# Nanobody design against a bacterial RelE/StbE family addiction module toxin

Toxin sequence: MFEIKIAPQAAADLLEIKDYIENELQNPIAAHNTISKIIETYENLTVFPNVGIPVEKYVSFPTDYKFVLANNYSIFYRIEDEVIRIVRILYSRRDFVRILFGENSK

Starting nanobody, numbered sequentially along its chain: QLQLVESGGGLVQAGGSMRLSCAASGSISSDNGGWHRQAPGKQRELVAAIFNGQIYYDDSVKGRFTISRDNTKNTVYLQMNSLKVEDTAVYYCARTRWGGSLPVYWGQGTQVTVSS

The two are predicted to dock like this:
Amino acid sequence: MFEIKIAPQAAADLLEIKDYIENELQNPIAAHNTISKIIETYENLTVFPNVGIPVEKYVSFPTDYKFVLANNYSIFYRIEDEVIRIVRILYSRRDFVRILFGENSK
Amino acid sequence: QLQLVESGGGLVQAGGSMRLSCAASGSISSDNGGWHRQAPGKQRELVAAIFNGQIYYDDSVKGRFTISRDNTKNTVYLQMNSLKVEDTAVYYCARTRWGGSLPVYWGQGTQVTVSS
């Protein structure tokens, strides 16, 4: 059975999403529901680890990153042996290549 | 307690077809469900899944297997066509319960044997 590990940056992403919806949009119910759906989704990767869309389809270099969707958010992860590492959680329309790999990912 | 009832396995000749079913015996609302298989001497591997409305297939079964769901019967199906001897395995249904966290529910396993 796979284990989930959350990278520090992904944990920060979750807090940012929660705070934005709760405080900027003044909707604590939607914040709770969104965070719950994101967590539920990546926890389910322990049973369905390979379901993610390969990030390699969108770049010109090898990468083992994958992503799955939870509502309007993309959950980026990689599989290391028996560990699923959640690396980022981003709004789905953002330029994730730049965010994940920076300018040197060209 | 929720239980999964698997059915549909057995013996089939290579090139044949078979349909596996996985019915939930309780009230469950699930976005995610799928099938793993374990061949003799091998690790359990994910074969097909419906995950947040998207469908996944392992490369070894693409084009031959079709996963589907009937929400009115709370049942997930795996249609297996063009079966090969290499598909011989115990097939396990996995589903998440309503709310999605844990626990994960596993079926008891269904033997599929493909003879040459």
């Amino acid at each position: 059975m796979f284990e989930i590990k959350i990278a520090p940056q992904a944990a920060a992403d979750l807090l940012e999403i929660k705070d934005y919806i709760e405080n900027e949009l003044q909707n604590p119910i939607a914040a709770h529901n969104t965070i719950s759906k994101i967590i539920e989704t990546y926890e389910n990767l322990t049973v369905f680890p390979n379901v993610g869309i390969p990030v390699e389809k969108y770049v010109s270099f090898p990468t083992d990153y994958k992503f799955v969707l939870a509502n309007n958010y993309s959950i980026f992860y990689r599989i290391e042996d028996e560990v699923i590492r959640i690396v980022r959680i981003l709004y789905s329309r953002r330029d994730f290549v730049r965010i994940l790999f920076g300018e040197n990912s060209k | 307690q929720l239980q999964l009832v698997e059915s549909g396995g057995g013996l089939v000749q290579a090139g044949g077809s078979m349909r596996l079913s996985c019915a939930a015996s309780g009230s469950i609302s699930s976005d995610n469900g799928g099938w793993h298989r374990q061949a003799p001497g091998k690790q359990r591997e994910l074969v097909a899944a419906i995950f947040n409305g998207q469908i996944y297939y392992d490369d070894s079964v693409k084009g031959r297997f079709t996963i589907s769901r009937d929400n009115t019967k709370n049942t997930v199906y795996l249609q297996m066509n063009s079966l090969k001897v290499e598909d011989t395995a115990v097939y396990y249904c996995a589903r998440t319960r309503w709310g999605g966290s844990l626990p994960v529910y596993w079926g008891q396993g269904t033997q599929v044997t493909v003879s040459s």

All structures here are computer models, and every effect on binding is predicted from them rather than measured.

## Asp31→Asn + Gly99→Ser

With Asp31→Asn + Gly99→Ser, the nanobody is predicted to bind more weakly than the start, which remains the working design. In CDR1, Asp31 forms a salt bridge with target Lys37 while lying near the like-charged Glu40; neutral Asn holds no steady contact. In CDR3, Ser99 gains a backbone hydrogen bond to target Glu40. Elsewhere, binder Gln54 picks up target Val51 and Ile53, but binder Asn32 loses target Asn44 and Phe48. The CDR1 losses may outweigh the gains.

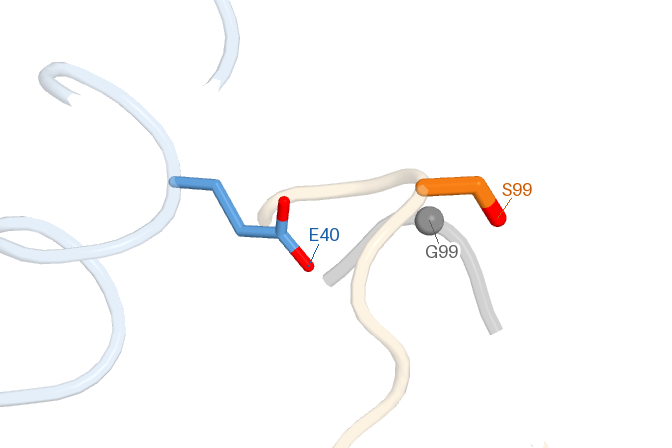
Gly99→Ser beside target Glu40, with the old residue in gray, the new in orange and the target in blue. The close-ups each come from a single predicted structure, whose polar contacts are dashed; the discussion ignores those that don't recur across predictions.

## Asn32→His + Gly33→Pro

The CDR1 pair Asn32→His + Gly33→Pro scores far below the working design. Asn32 hydrogen-bonds to target Asn44 and rests against Phe48, which binder Gly33 just grazes. The variant cannot be placed reliably, so its contacts are unknown. Proline may distort the loop, or histidine may fit poorly.

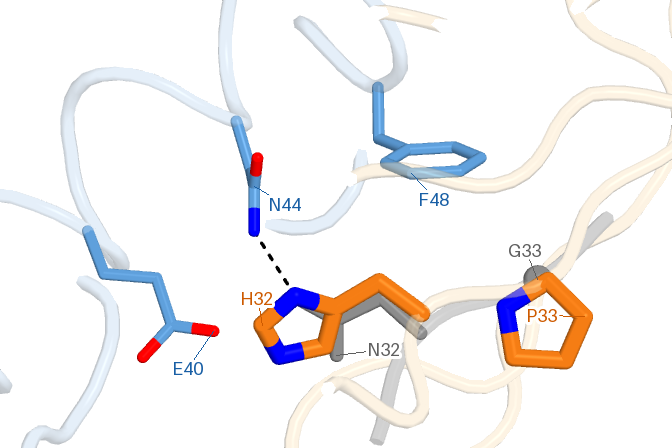
Asn32→His + Gly33→Pro with target Glu40, Asn44 and Phe48.

## Tyr56→Asp

Tyr56→Asp greatly reduces predicted binding. The CDR2 tyrosine lies against target loop residues Asn50 and Val51. Aspartate hydrogen-bonds to Asn50 but gives up that packing, and the nanobody adopts a different pose. A small charged group seems a poor substitute for a broad ring here.

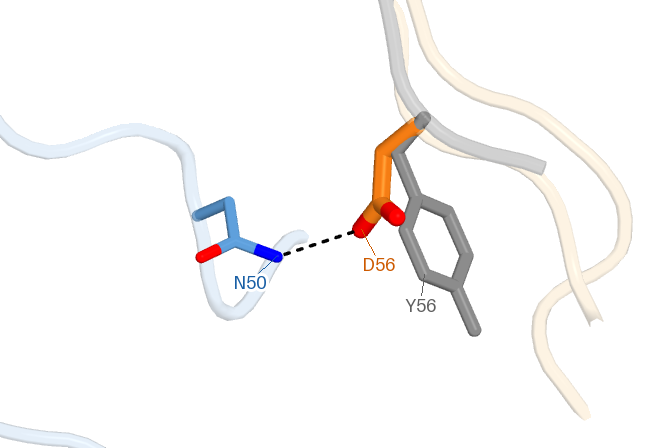
Tyr56→Asp near target Asn50, with the old binder laid onto the new pose.

## Gly33→Ala

Gly33→Ala is predicted to bind more tightly and becomes the working design. Both residues only brush target Phe48, so their contacts do not explain the gain. Alanine allows fewer backbone conformations than glycine and may steady CDR1.

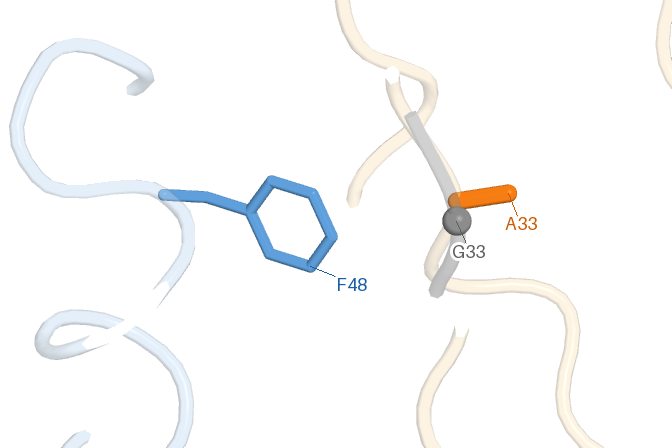
Gly33→Ala beside target Phe48.

## Gln54→Val

After Gln54→Val, predicted binding is essentially unchanged, and the swap is not kept. Gln54 in CDR2 leans on target Ile53, whereas valine finds no lasting partner. Binder Trp98 and Gly99 also lose contacts with target Glu40, apparently at little net cost.

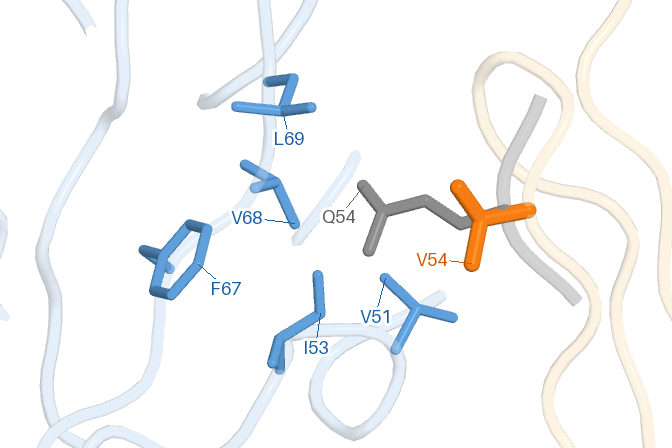
Gln54→Val with target Val51, Ile53, Phe67, Val68 and Leu69.

## Asp31→Tyr + Gly99→Ser

Asp31→Tyr + Gly99→Ser is predicted to bind worse and is dropped. In the current working design, Asp31 has no stable target contact, and tyrosine adds none. The backbone of Gly99 now hydrogen-bonds to target Glu40, which serine only skims. Ser99 has appeared in both unfavorable pairs involving position 31, but neither isolates its effect.

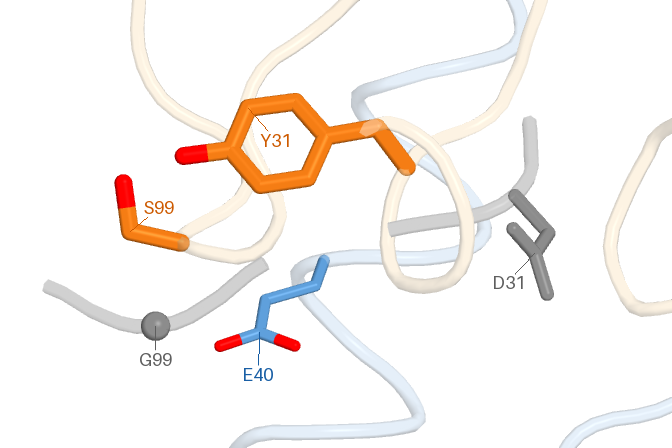
Asp31→Tyr + Gly99→Ser, shown with target Glu40.

## Gln54→Arg + Thr96→Val

Gln54→Arg + Thr96→Val improves predicted binding, and both swaps join Ala33 in the working design. Arginine lies against target Ile53, as glutamine does. In CDR3, Thr96 hydrogen-bonds to target Asn44 and packs against Asn44 and Val47. Valine, with a methyl in place of the hydroxyl, gives up the bond but extends the packing to Phe48. Binder Gly99 loses its bond to target Glu40. Better nonpolar coverage is a plausible cause of the gain, though neither swap is tested alone.

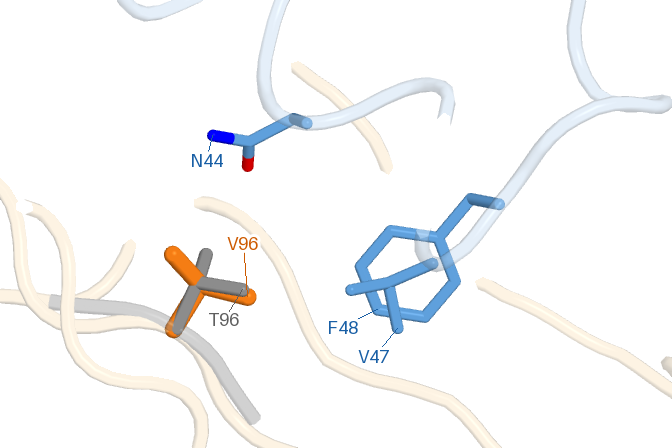
Thr96→Val with target Asn44, Val47 and Phe48.

## Val96→Ile + Gly99→Arg

With Val96→Ile + Gly99→Arg, predicted binding is weaker, so the working design stands. Although larger than valine, isoleucine makes only glancing contact with target Asn44, Val47 and Phe48. Arg99, like glycine, hardly reaches target Glu40 and forms no salt bridge. Binder Asn32 also comes off target Phe48, and binder Trp98 off Glu40. Looser packing may explain the result, but either swap could be responsible.

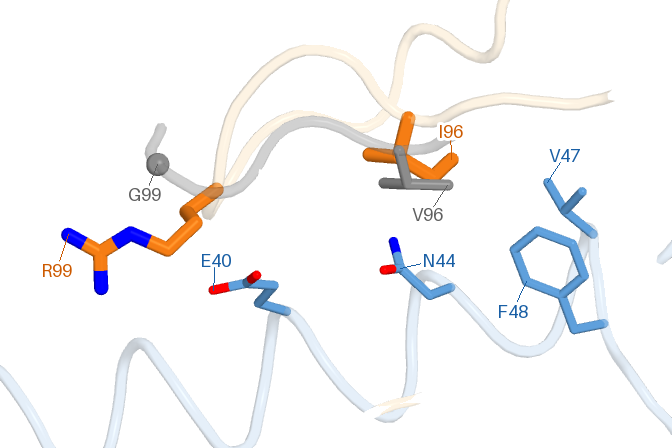
Val96→Ile + Gly99→Arg with target Glu40, Asn44, Val47 and Phe48.

## Pro103→Glu

Pro103→Glu scores above the working design and is carried forward. Neither residue at this CDR3 position holds a target contact, so the effect looks indirect. Binder Trp98 gains packing against Ile39 and Glu43 on the target helix, while binder Asn32 loses its hold on target Asn44 and Phe48, and binder Arg54 eases off target Ile53. Replacing a rigid proline may let the loop seat its tryptophan better, although the added charge could also matter.

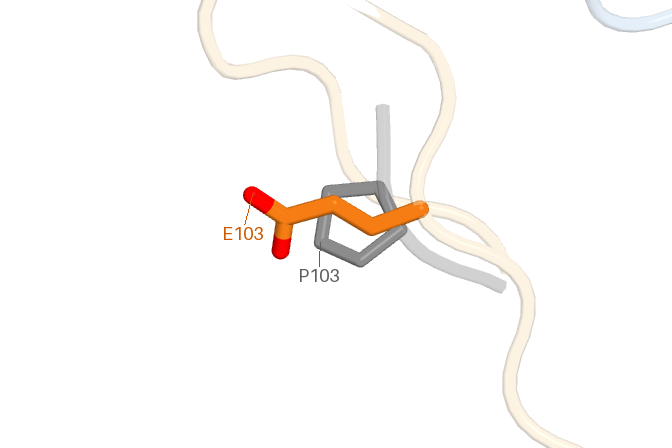
Pro103→Glu, with no target residue near enough to draw.

## Ala33→Tyr + Ala94→Trp

Ala33→Tyr + Ala94→Trp is predicted to bind far worse and is discarded. Ala94, at the base of CDR3, sits against target Phe48, and binder Ala33 lightly touches the same ring. The variant has no dependable pose. Adding two large aromatics probably crowds the space that Phe48 occupies.

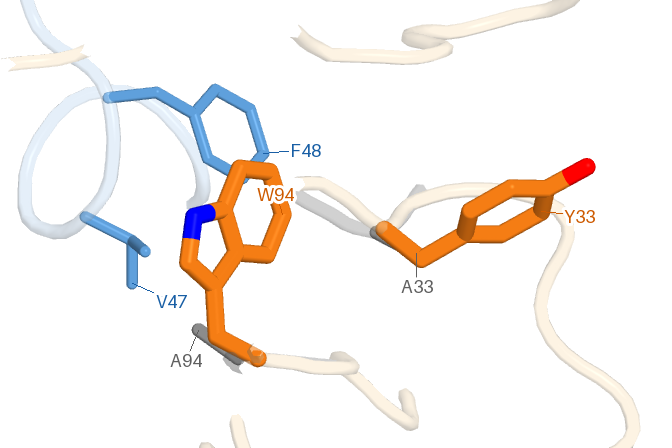
Ala33→Tyr + Ala94→Trp with target Val47 and Phe48.

## Val96→Leu

Val96→Leu scores about level with the working design, and valine stays. Leucine preserves the packing against target Val47 and Phe48 and adds Asn44. The site appears to accept this longer aliphatic side chain without rewarding its extra reach.

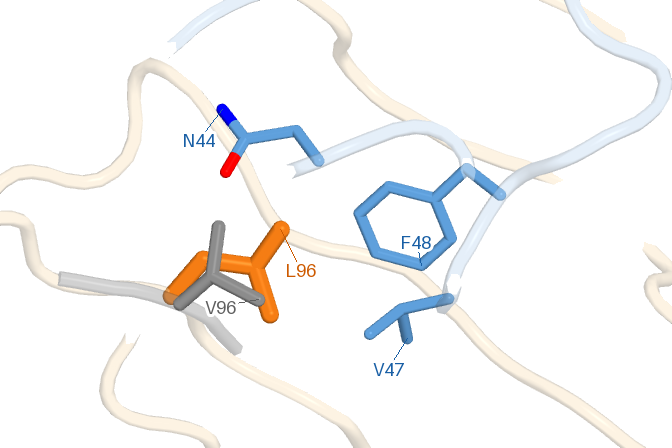
Val96→Leu beside target Asn44, Val47 and Phe48.

## Ala94→Val

Ala94→Val leaves predicted binding about the same and is not adopted. Valine keeps alanine's contact with target Phe48 and reaches Val47 too. However, binder framework residue His36 loses its packing against both, and binder Trp106 loses Val47. The added bulk seems to trade existing contacts for a new one.

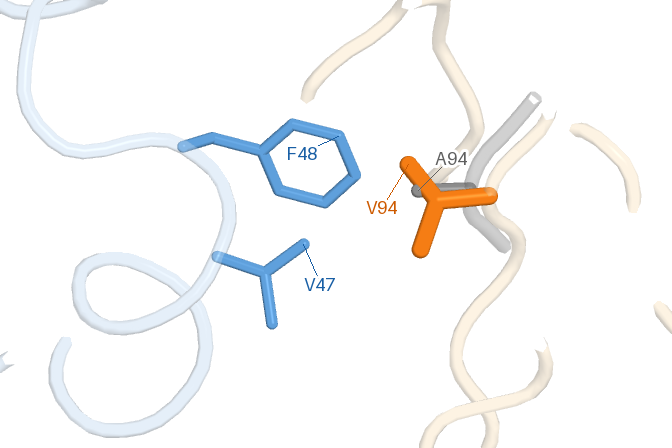
Ala94→Val next to target Val47 and Phe48.

## Val96→Phe

Val96→Phe reduces predicted binding, so valine is retained. The ring still meets target Val47 and Phe48, and CDR3 gains hydrogen bonds from Trp98 to target Ser36 and from the Leu102 backbone to target Glu43. Yet binder Ala94 loses Phe48, and binder Phe51 loses target Leu45. An aromatic here may disturb the central packing more than the peripheral gains can repay.

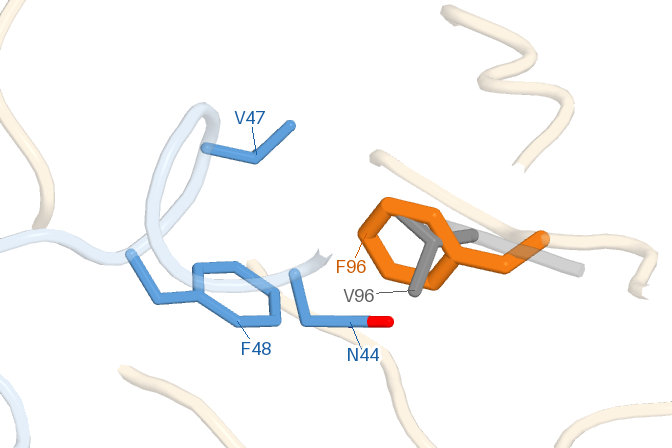
Val96→Phe with target Asn44, Val47 and Phe48.

## Trp98→His

Trp98→His is predicted to bind about as well as the working design, which keeps tryptophan. This CDR3 residue lies across Ile39, Glu40 and Glu43 of the target helix. Histidine loses Ile39 but still rests on the glutamates, and it hydrogen-bonds to the Glu40 backbone and to target Asn44. Polar bonds may compensate for the smaller ring.

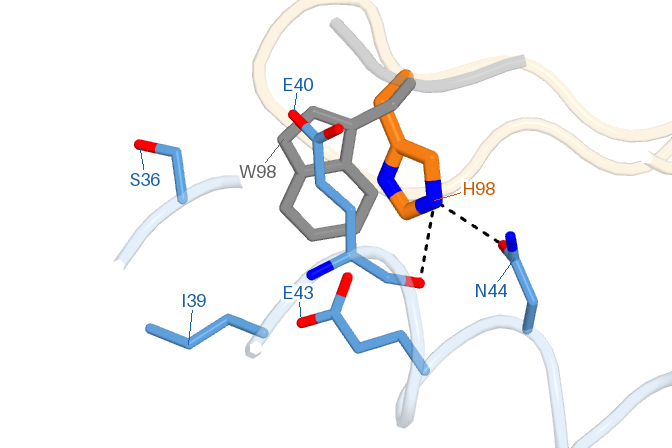
Trp98→His with target Ser36, Ile39, Glu40, Glu43 and Asn44.

## Arg54→Lys

Arg54→Lys makes no clear difference to predicted binding, and arginine remains. Arginine now only grazes target Ile53, and lysine is similarly marginal against target Leu69. Both are long and positively charged, and neither seems to contribute much at this edge of the interface.

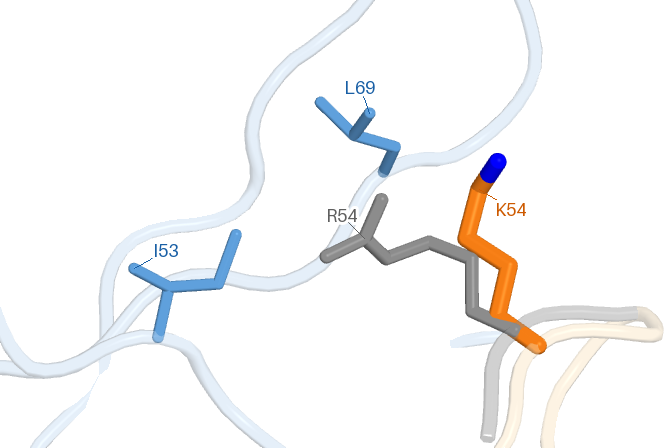
Arg54→Lys near target Ile53 and Leu69.

## Ala49→Trp + Trp98→Tyr

Ala49→Trp + Trp98→Tyr scores far below the working design and is set aside. Ala49 in CDR2 abuts target Phe48, while binder Trp98 covers target Ile39, Glu40 and Glu43. No trustworthy pose emerges for the variant. Since position 98 tolerates histidine, crowding of Phe48 by Trp49 is the likelier cause, but the pair cannot establish that.

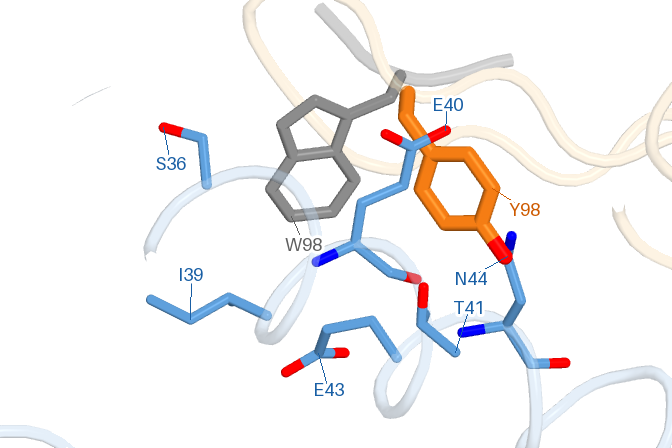
Trp98→Tyr near target Ile39, Glu40 and Glu43, with the variant laid onto the earlier design's pose.

## Asn32→Glu + Val104→Leu

Under Asn32→Glu + Val104→Leu, predicted binding is much weaker, and neither swap is kept. Asn32 by now only skims target Asn44 and Phe48. Glutamate packs against Phe48 but brings a negative charge close to target Glu40. In CDR3, Leu104 keeps valine's contact with target Val47 and adds Met1. Binder Arg54 regains target Ile53, but binder His36, Asn52 and Trp106 lose contacts with target Phe48, Thr41 and Val47, respectively. Charge repulsion and displaced packing may both contribute.

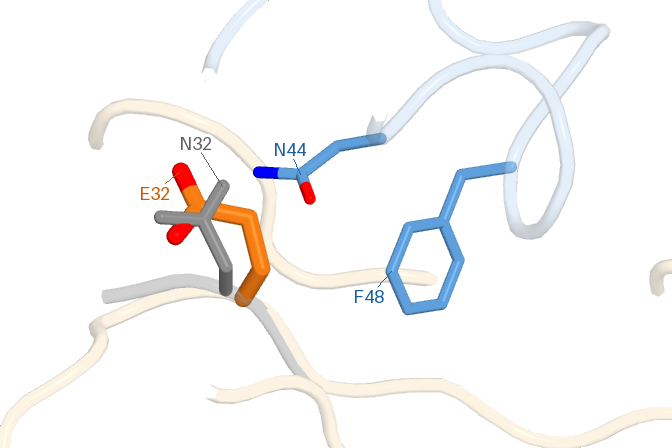
Asn32→Glu with target Asn44 and Phe48.

## Phe51→Ile

Phe51→Ile is predicted to bind far more weakly, so phenylalanine stays. Its CDR2 ring spans target Thr41, Asn44 and Leu45 in the helix, Phe48 and Val51 in the loop, and Val68 in the strand. Isoleucine holds only Phe48 and Val51. New contacts from binder Leu102 to target Glu43 and Asn44, and from binder Val104 to target Met1, do not make up the loss. The site seems to need the ring's reach and flat shape as well as its hydrophobicity.

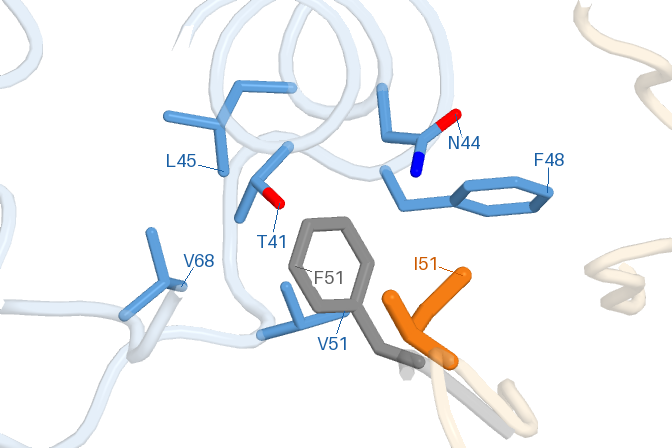
Phe51→Ile among target Thr41, Asn44, Leu45, Phe48, Val51 and Val68.

## Gly33→Ala + Gln54→Arg + Thr96→Val + Pro103→Glu

The best design overall carries these four swaps. It is predicted to bind far better than the start, and its interface is modelled with confidence.

Final sequence: QLQLVESGGGLVQAGGSMRLSCAASGSISSDNAGWHRQAPGKQRELVAAIFNGRIYYDDSVKGRFTISRDNTKNTVYLQMNSLKVEDTAVYYCARVRWGGSLEVYWGQGTQVTVSS

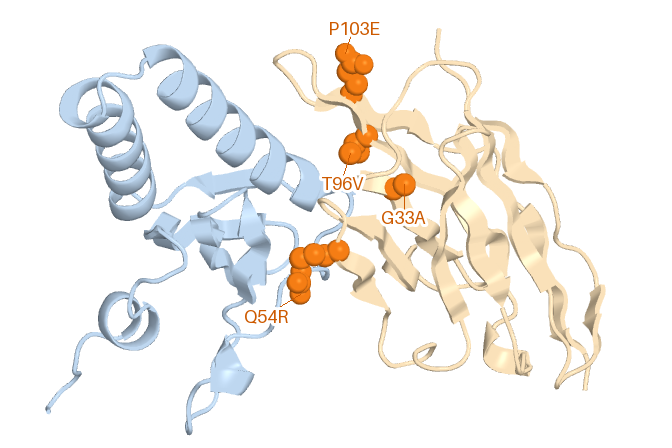
The whole final complex, with the target in pale blue, the binder in pale orange and the side chains that differ from the start as orange spheres.

## What this target wants from a binder

The predictions favor a close-fitting, largely nonpolar cradle for target Val47 and Phe48. Binder His36, Leu46, Ala49, Ala94, Val96, Val104 and Trp106 form it, with His36 also hydrogen-bonding to the Val47 backbone. Valine or leucine suits position 96, alanine or valine suits 94, and alanine is preferred to glycine at nearby 33.

In CDR2, the predictions strongly favor keeping the aromatics Phe51 and Tyr56 over the replacements tried. Binder Asn52 supplies hydrogen bonds to target Lys37, Thr41 and the Leu69 backbone, though no trial tests it. In CDR3, tryptophan or histidine at 98 covers the target helix, and glutamate is preferred to proline at 103 despite making no steady contact. Binder position 54 appears permissive.

The predictions disfavor phenylalanine at binder position 96. On the less certain evidence of paired swaps, they also argue against large aromatics at 33, 49 and 94, proline at 33, and an acidic residue at 32 near target Glu40. Extra contacts bring no predicted gain in these trials when added bulk disturbs the cradle around Val47 and Phe48.